# A minibinder against a cyanobacterial phycobilisome protein

The target was a phycobilisome protein from Cyanophyceae.

Target sequence: MYAINNQLSQQCIEADGRYLDAVEIRTFEKFAESYQTRLQVYQEVQQNSDALVLGALKKLSRRHPELIRKSGKRCHYDLSSTLRYAALSMLRDDVRFFDETVIIWLDTVLVAHRKYSKCTEAYTFLAEEIAHQLSHDAAHLLQPYMDSVIQLLDSHVK

Starting binder: SSEREREREDREYEKEIEDLEKELKDVIKDSDDPDEALKALGKLGKIAVKAVALLKKFVEKGVPKRLFQKALDLFKATQKQEDIALIIDWKNS

Modelled complex:
């Protein structure tokens, strides 16, 4: 196991001993051009992660105070883990990694417990905190990952 | 232009790749410190950008396959740093 981006790593292996075509080069270019910005956003998220999670939980607490009293530690853990993996997946530019790690895990938990519906509002609040508190680049780069989480949550509400 | 000029340009590119390979070897000393890991990822990114720029240029101008392979191997090496990415995954904060 040794790739920042699994698809690019596989493309390098398949291209060994030959020239790359223009499509393959453009794929590598897109990864390289955005790398420094993605790293800066990762660092911004890491530095602000506690504040983002606590902000989301504060909003959740105002709507569901009993939930925070009973399950606040679990919500904090789940939000922190999701944020950490979203930032890591964004840095790797690897949506499949996020889907295979976080989305599958979260779906399993939601199916098994059904009582997490109020905690799922916290993920919407977390996305709001990211959009409001972080830089435009951070909000933009994290949006696809947060949208995936919210789409999963919406599928369980209905 | 001339064969001699092309050969000189190819040697210059090969030297550039070799210098980047040396920089890559100096990237990250075994450290659990997230600040050192972030610096290492920054250096990896710069090397990866330069490798892609070389690959793009080499596709456009048509260099010997050996030289193209060196640039590809350089980029591939920048992608083999998953352990660094795991180190910065909140490990120490």
């Amino acid at each position: 196991m040794y790739a920042i981006n699994n698809q690019l790593s596989q493309q390098c292996i398949e291209a060994d001993g030959r020239y790359l075509d223009a499509v393959e080069i453009r794929t590598f270019e897109k990864f390289a051009e955005s790398y420094q910005t993605r790293l800066q956003v990762y660092q911004e998220v890491q530095q602000n992660s506690d504040a983002l999670v606590l902000g989301a939980l504060k909003k959740l607490s105002r709507r569901h105070p009993e939930l925070i009293r009973k399950s606040g530690k679990r919500c904090h853990y789940d939000l922190s883990s999701t944020l950490r993996y979203a930032a890591l997946s964004m840095l790797r530019d690897d949506v499949r990694f996020f889907d295979e790690t976080v989305i599958i895990w979260l779906d399993t938990v939601l199916v098994a417990h059904r009582k997490y519906s109020k905690c799922t509002e916290a993920y919407t609040f977390l996305a709001e905190e990211i959009a409001h508190q972080l830089s435009h680049d951070a909000a933009h780069l994290l949006q696809p990952y947060m949208d995936s989480v919210i789409q999963l949550l919406d599928s369980h509400v209905k | 232009s001339s064969e001699r000029e092309r050969e000189r340009e190819d040697r210059e590119y090969e030297k550039e790749i070799e210098d980047l390979e040396k920089e890559l070897k100096d990237v990250i000393k075994d450290s659990d410190d997230p600040d050192e890991a972030l610096k290492a990822l920054g250096k990896l990114g710069k090397i990866a950008v330069k490798a892609v720029a070389l690959l793009k240029k080499f596709v456009e101008k048509g260099v010997p396959k050996r030289l193209f392979q060196k640039a590809l191997d350089l980029f591939k090496a920048t992608q083999k740093q998953e352990d660094i990415a795991l180190i910065i995954d909140w490990k120490n904060s």

All structures here were modeled, so every effect on binding is a prediction rather than a measurement.

## Around the target's Phe28 and Gln46

Trial 1 made the substitution F75L in the binder's third helix, where Phe75 packed against the target's Cys12 and Phe28. It was predicted to be deleterious. Leu75 kept both partners, but the binder's Leu55 lost touch with Phe28, and its Gln79 traded a backbone hydrogen bond to the target's Ile4 for simple packing. The smaller side chain probably filled this hydrophobic site less well than the ring. The starting design remained the template, the design on which the next trial was built.

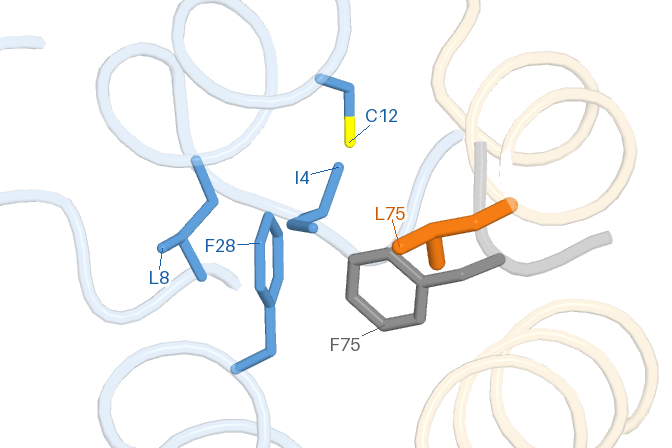
F75L beside the target's Ile4, Leu8, Cys12 and Phe28, with the old side chain in gray, the new one in orange and target residues in blue. Dashes in these pictures mark polar contacts in a single prediction; a bond that most other predictions lack is treated as absent in the text.

Trial 2 introduced P34L in the binder's second helix, at a proline that had no steady contact with the target. The result was a predicted gain. Leu34 packed against the target's Gln46, and either that contact or leucine's greater helix propensity may have helped. This variant became the template.

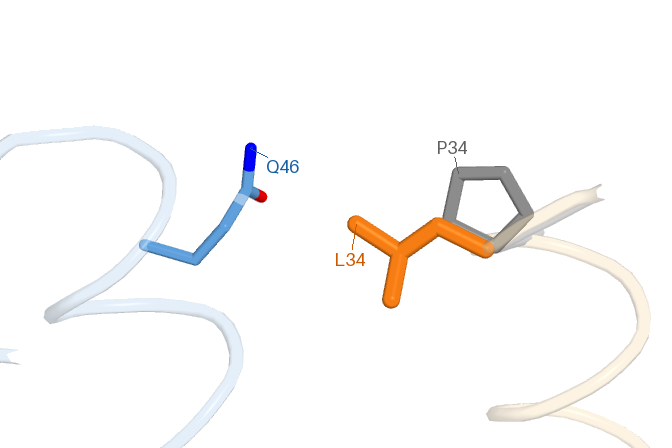
P34L and the target's Gln46.

Trial 3 tested F75L on the new template, in which Phe75 lay against the target's Leu8, Cys12 and Phe28. It scored far below the template. The binder shifted, and Leu75 touched the target's Ile4 and Cys12 but no longer Leu8 or Phe28. Along helix 2, contacts with the target's Glu29, Gln43 and Gln46 were lost, and new ones elsewhere did not compensate. The ring apparently helped to fix the position of the whole binder, and it was retained.

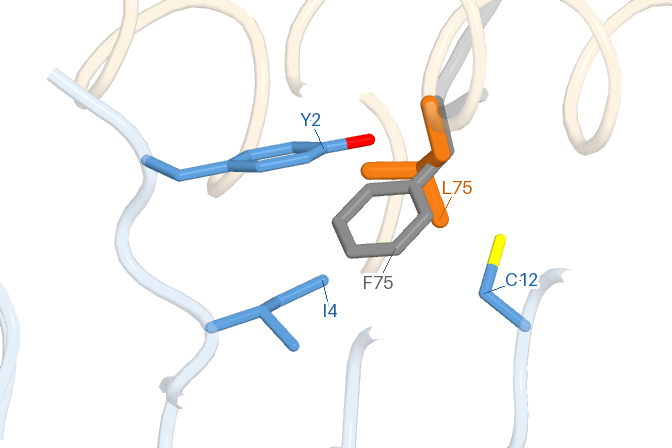
F75L near the target's Tyr2, Ile4 and Cys12, with the old binder laid onto the new pose.

## The target's Tyr19 loop, N-terminus and Leu88 patch

Trial 4 combined K65S and E82L in helix 3. Lys65 packed on the target's Tyr19 and hydrogen-bonded to it through the backbone, while Glu82 rested against the target's Met1. Together the substitutions were predicted to boost binding. Ser65 preserved both interactions with Tyr19, and Leu82 settled against the target's Ile4 and Tyr35. Nearby, the binder's Leu86 picked up the target's Ile4 and Leu88, and its Asp83 formed a salt bridge with the target's Arg92, although Leu34 left Gln46. Replacing a carboxylate with a hydrophobic group in these nonpolar surroundings is a plausible explanation, but neither substitution was tested alone. Both were carried forward.

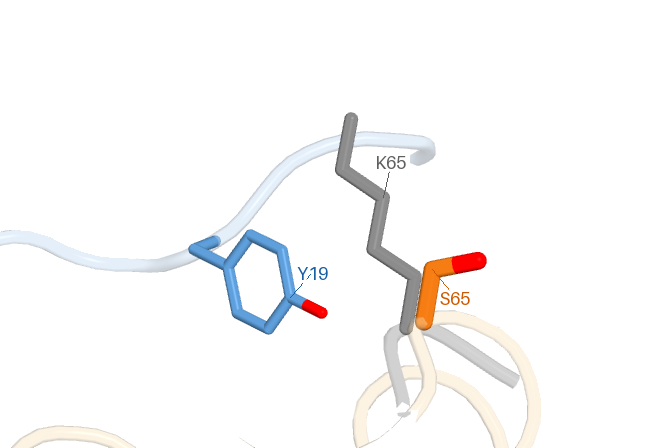
K65S next to the target's Tyr19.

Trial 5 paired K46H with Q79R. The binder's Lys46 only grazed the target's Gln36, and Gln79 packed on the target's Ala3. The pair was predicted to be harmful. His46 stayed just as peripheral, and Arg79 moved onto Ile4. The binder gained contacts with the target's first residues, but Leu82 lost Tyr35, Leu86 lost Ile4, and the salt bridge to Arg92 broke. That rearrangement may have been costly, though it could not be pinned on either substitution, and neither was kept.

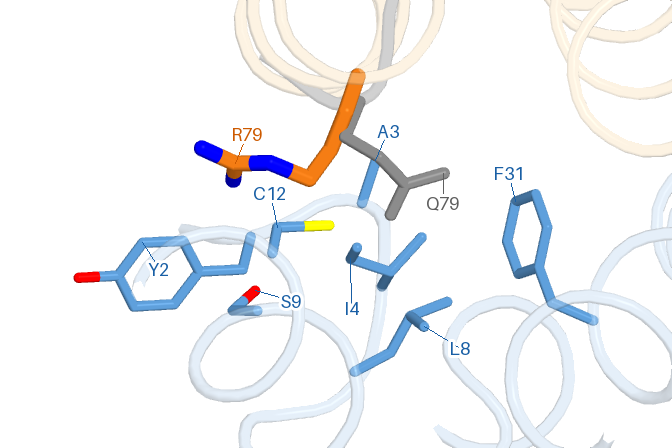
Q79R among target residues including Ala3, Ile4, Leu8 and Phe31.

Trial 6 made L86E, at a binder leucine nestled among the target's Ile4, Leu88, Leu91 and Arg92. A predicted loss followed. Glu86 still touched Leu88 and made a backbone hydrogen bond to the target's Arg84, but gave up the other partners. The binder's Asp89 also lost its hydrogen bonds to the target's Tyr42 and Gln46, while its Trp90 took up Tyr42. Despite the nearby arginines, this patch seemed to prefer a nonpolar side chain, and Leu86 stayed.

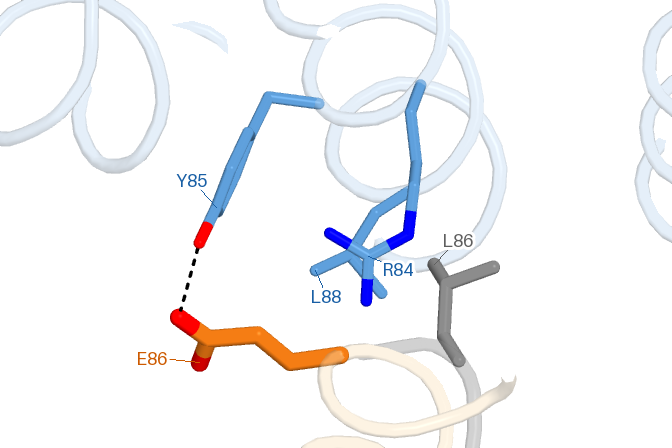
L86E with the target's Arg84, Tyr85 and Leu88, the old binder laid onto the new pose.

## Along the target's helical face, from Phe28 to Gln46

Trial 7 brought together L41V, G42H and K56F in helix 2. Leu41 packed on the target's Leu39 and made a backbone hydrogen bond to Tyr35, Gly42 brushed Gln36 and Leu39, and Lys56 formed a salt bridge with the target's Glu29. The combination was predicted to be strongly deleterious and was dropped. No reliable binding arrangement emerged, so there were no new contacts to read. Removing the salt bridge, adding bulk at the glycine or putting a β-branched residue in the helix could each have contributed.

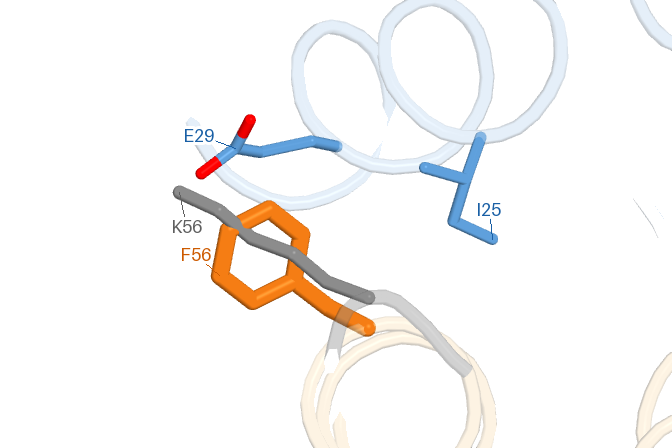
K56F beside the target's Ile25 and Glu29.

Trial 8 comprised V52I, V59P and D83E. The binder's Val52 sat against the target's Phe28, Glu29 and Ala32, Val59 lightly touched Leu20, and Asp83 paired with Arg92. This variant scored below the template, which was unchanged. Glu83 kept the salt bridge and the binder's Phe58 reached the target's Tyr19, but Ile52 lost Ala32 and Pro59 made no lasting contact. Strain from a proline in helix 2 was one possible cause, and a poorer fit at position 52 another.

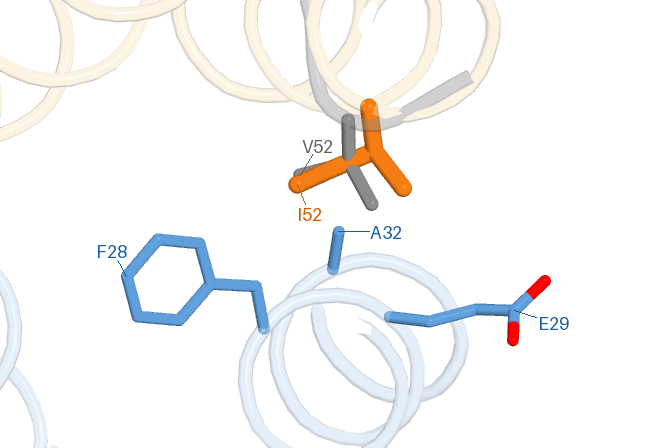
V52I with the target's Phe28, Glu29 and Ala32.

Trial 9 joined F75M to L82I. In the template, Phe75 packed on the target's Cys12 and Phe28, and Leu82 on its Ile4 and Tyr35. The pair was predicted to diminish binding sharply and was discarded. Ile82 retained both of leucine's partners, whereas Met75 had no steady contact at all. With the earlier F75L results, this suggested that aliphatic side chains replaced the ring poorly, although L82I may have shared the blame.

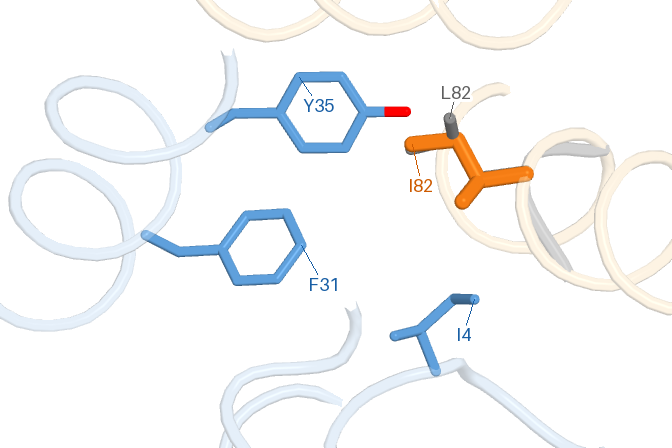
L82I near the target's Ile4, Phe31 and Tyr35.

Trial 10 made A48S and L86N. The binder's Ala48 had no consistent partner, while Leu86 occupied the patch formed by the target's Ile4, Leu88, Leu91 and Arg92. The outcome was a large predicted loss, and the template stood. Ser48 just reached the target's Ala32, and Asn86 lost its hold on the patch entirely. As with glutamate, a polar group at position 86 was the likely problem, though A48S was not tested separately.

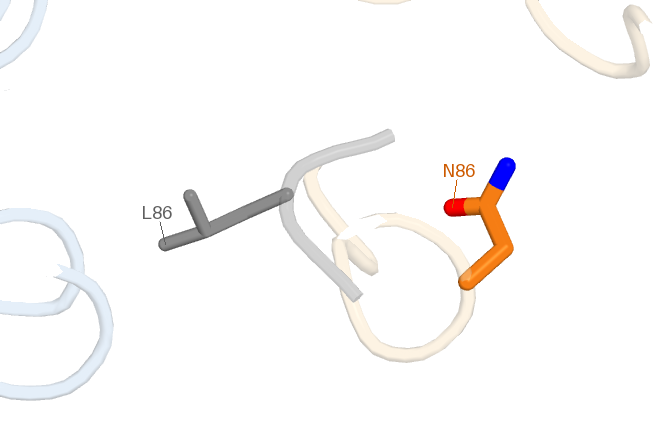
L86N with the old binder laid onto the new pose, and no target residue close enough to be drawn.

Trial 11 introduced D89E, at a binder aspartate that hydrogen-bonded to the target's Tyr42 and Gln46. This substitution was predicted to be very harmful. Glu89 bonded to Tyr42 and packed against it but missed Gln46. The binder's Leu86 also came away from Leu88 and Arg92, and its Ser93 lost a backbone hydrogen bond to the target's Arg84. With the charge unchanged, the extra methylene probably displaced the end of helix 3. Asp89 was kept.

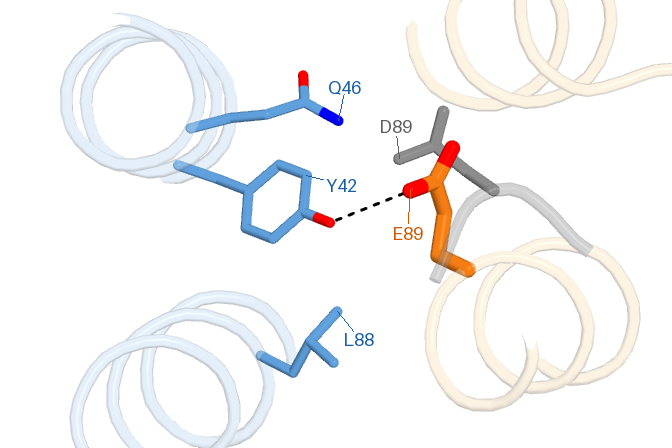
D89E among the target's Tyr42, Gln46 and Leu88.

Trial 12 placed L55P in helix 2, where Leu55 packed on the target's Phe28. The variant scored far below the template and was set aside. It could not be placed on the target with any confidence. Proline lacks the amide hydrogen that a helix needs, so it probably distorted helix 2 as well as removing a hydrophobic contact.

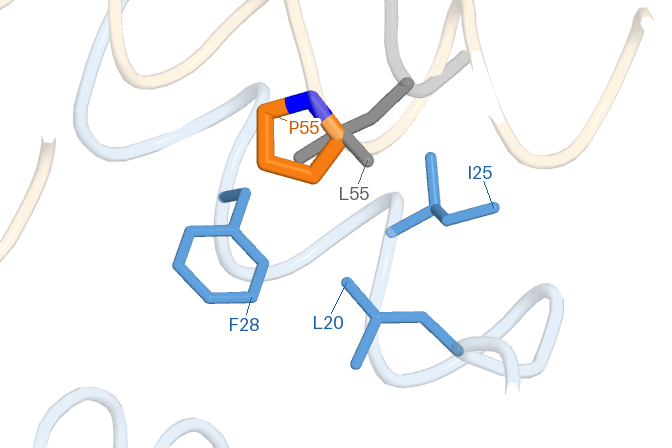
L55P near the target's Leu20, Ile25 and Phe28.

## From the target's Ala15 and Tyr19 to Tyr35

Trial 13 made L72I, at a binder leucine touching the target's Ala15 and Phe28. It was predicted to be roughly neutral. Ile72 kept Ala15 but no longer reached Phe28, which suggested that this position could tolerate a differently shaped hydrophobic residue. With no clear advantage, the substitution was not adopted.

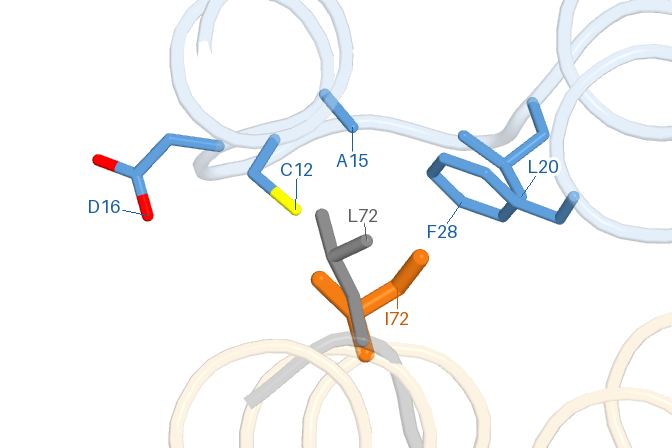
L72I with the target's Cys12, Ala15, Asp16, Leu20 and Phe28.

Trial 14 combined L41E, K56E and F68L. The binder's Leu41 engaged the target's Tyr35 and Leu39, Lys56 paired with Glu29, and Phe68 lay on Tyr19 and Leu20. The set was predicted to diminish binding severely and was not retained. The model offered no trustworthy complex. Glu56 would have faced a like charge, Glu41 would have sat by a leucine, and Leu68 would have offered less surface than the ring, but their effects could not be separated.

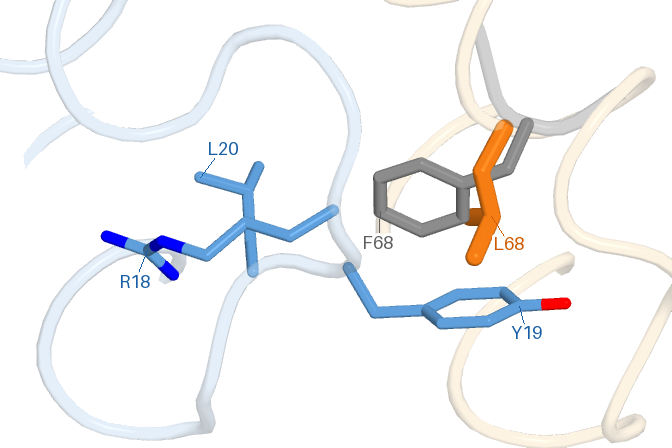
F68L by the target's Arg18, Tyr19 and Leu20, with the variant laid onto the earlier design's pose.

Trial 15 made L41F, P64G and L82F. Leu41 and Leu82 both adjoined the target's Tyr35, touching its Leu39 and Ile4 respectively, and Pro64, in a binder loop, skimmed Tyr19. This variant scored far below the template, so none of its substitutions was kept. Its position on the target was again uncertain. Two added rings may have crowded Tyr35, or glycine may have loosened the loop.

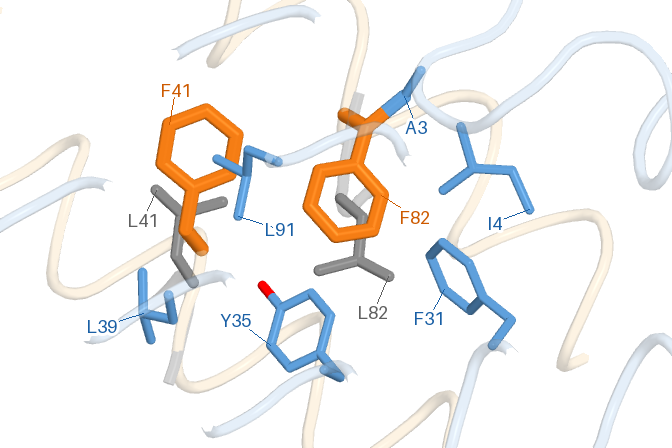
L41F and L82F around the target's Ile4, Phe31, Tyr35 and Leu39.

Trial 16 introduced L38K, G45S and Q79K. The binder's Leu38 packed on the target's Gln43, Gly45 made slight contact with Tyr35 and Gln36, and Gln79 rested on Ala3. Together they were predicted to be beneficial. Lys38 hydrogen-bonded to the target's Gln46, Ser45 packed on Tyr35, and Lys79 lay against Ile4. The binder's Val49 also reached Gln36, while the salt bridge to Arg92 and Leu41's backbone bond to Tyr35 disappeared. A polar partner for the glutamine and closer packing at Tyr35 may have helped. Arginine had made the same Ile4 contact in trial 5, so that contact alone did not explain the gain. All three substitutions were carried forward.

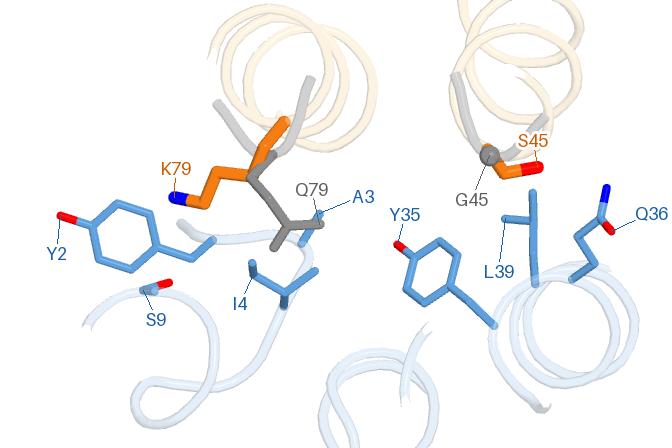
Q79K and G45S with target residues including Ala3, Ile4, Tyr35 and Gln36.

## The interface as a whole

The best design was that of trial 16, carrying P34L, L38K, G45S, K65S, Q79K and E82L. It scored far above the starting binder, and its interface was modeled with confidence.

Final binder: SSEREREREDREYEKEIEDLEKELKDVIKDSDDLDEAKKALGKLSKIAVKAVALLKKFVEKGVPSRLFQKALDLFKATKKQLDIALIIDWKNS

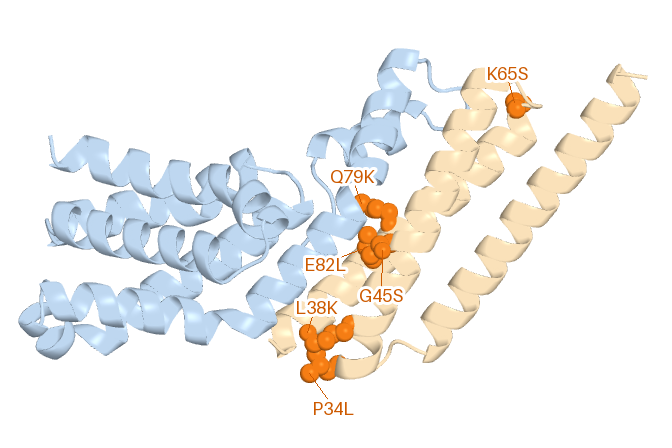
The final complex, with the target in pale blue, the binder in pale orange and the side chains that differ from the start as orange spheres.

The predictions favored a hydrophobic center on the binder. The clearest preferences were for phenylalanine at position 75, against the target's Leu8, Cys12, Phe28 and Phe31, and for leucine at 86, near the target's N-terminus and Leu91. The binder's Val52, Leu55 and Leu72 surrounded the target's Phe28, with isoleucine tolerated at 72. Leucine at 41 and 82 and phenylalanine at 68 completed the favored surface, though these positions were only changed in combinations.

Around that center, the models favored a short acid at binder position 89, bonding to the target's Gln46. The best design also offered Lys38 to that glutamine, Lys56 to the target's Glu29 and a small Ser45 to its Tyr35, and held its Tyr19 with backbone hydrogen bonds from positions 63 and 65, though none of these was tested alone. The predictions argued against aliphatic replacements for Phe75, polar residues at 86, a longer acid at 89 and proline within helix 2.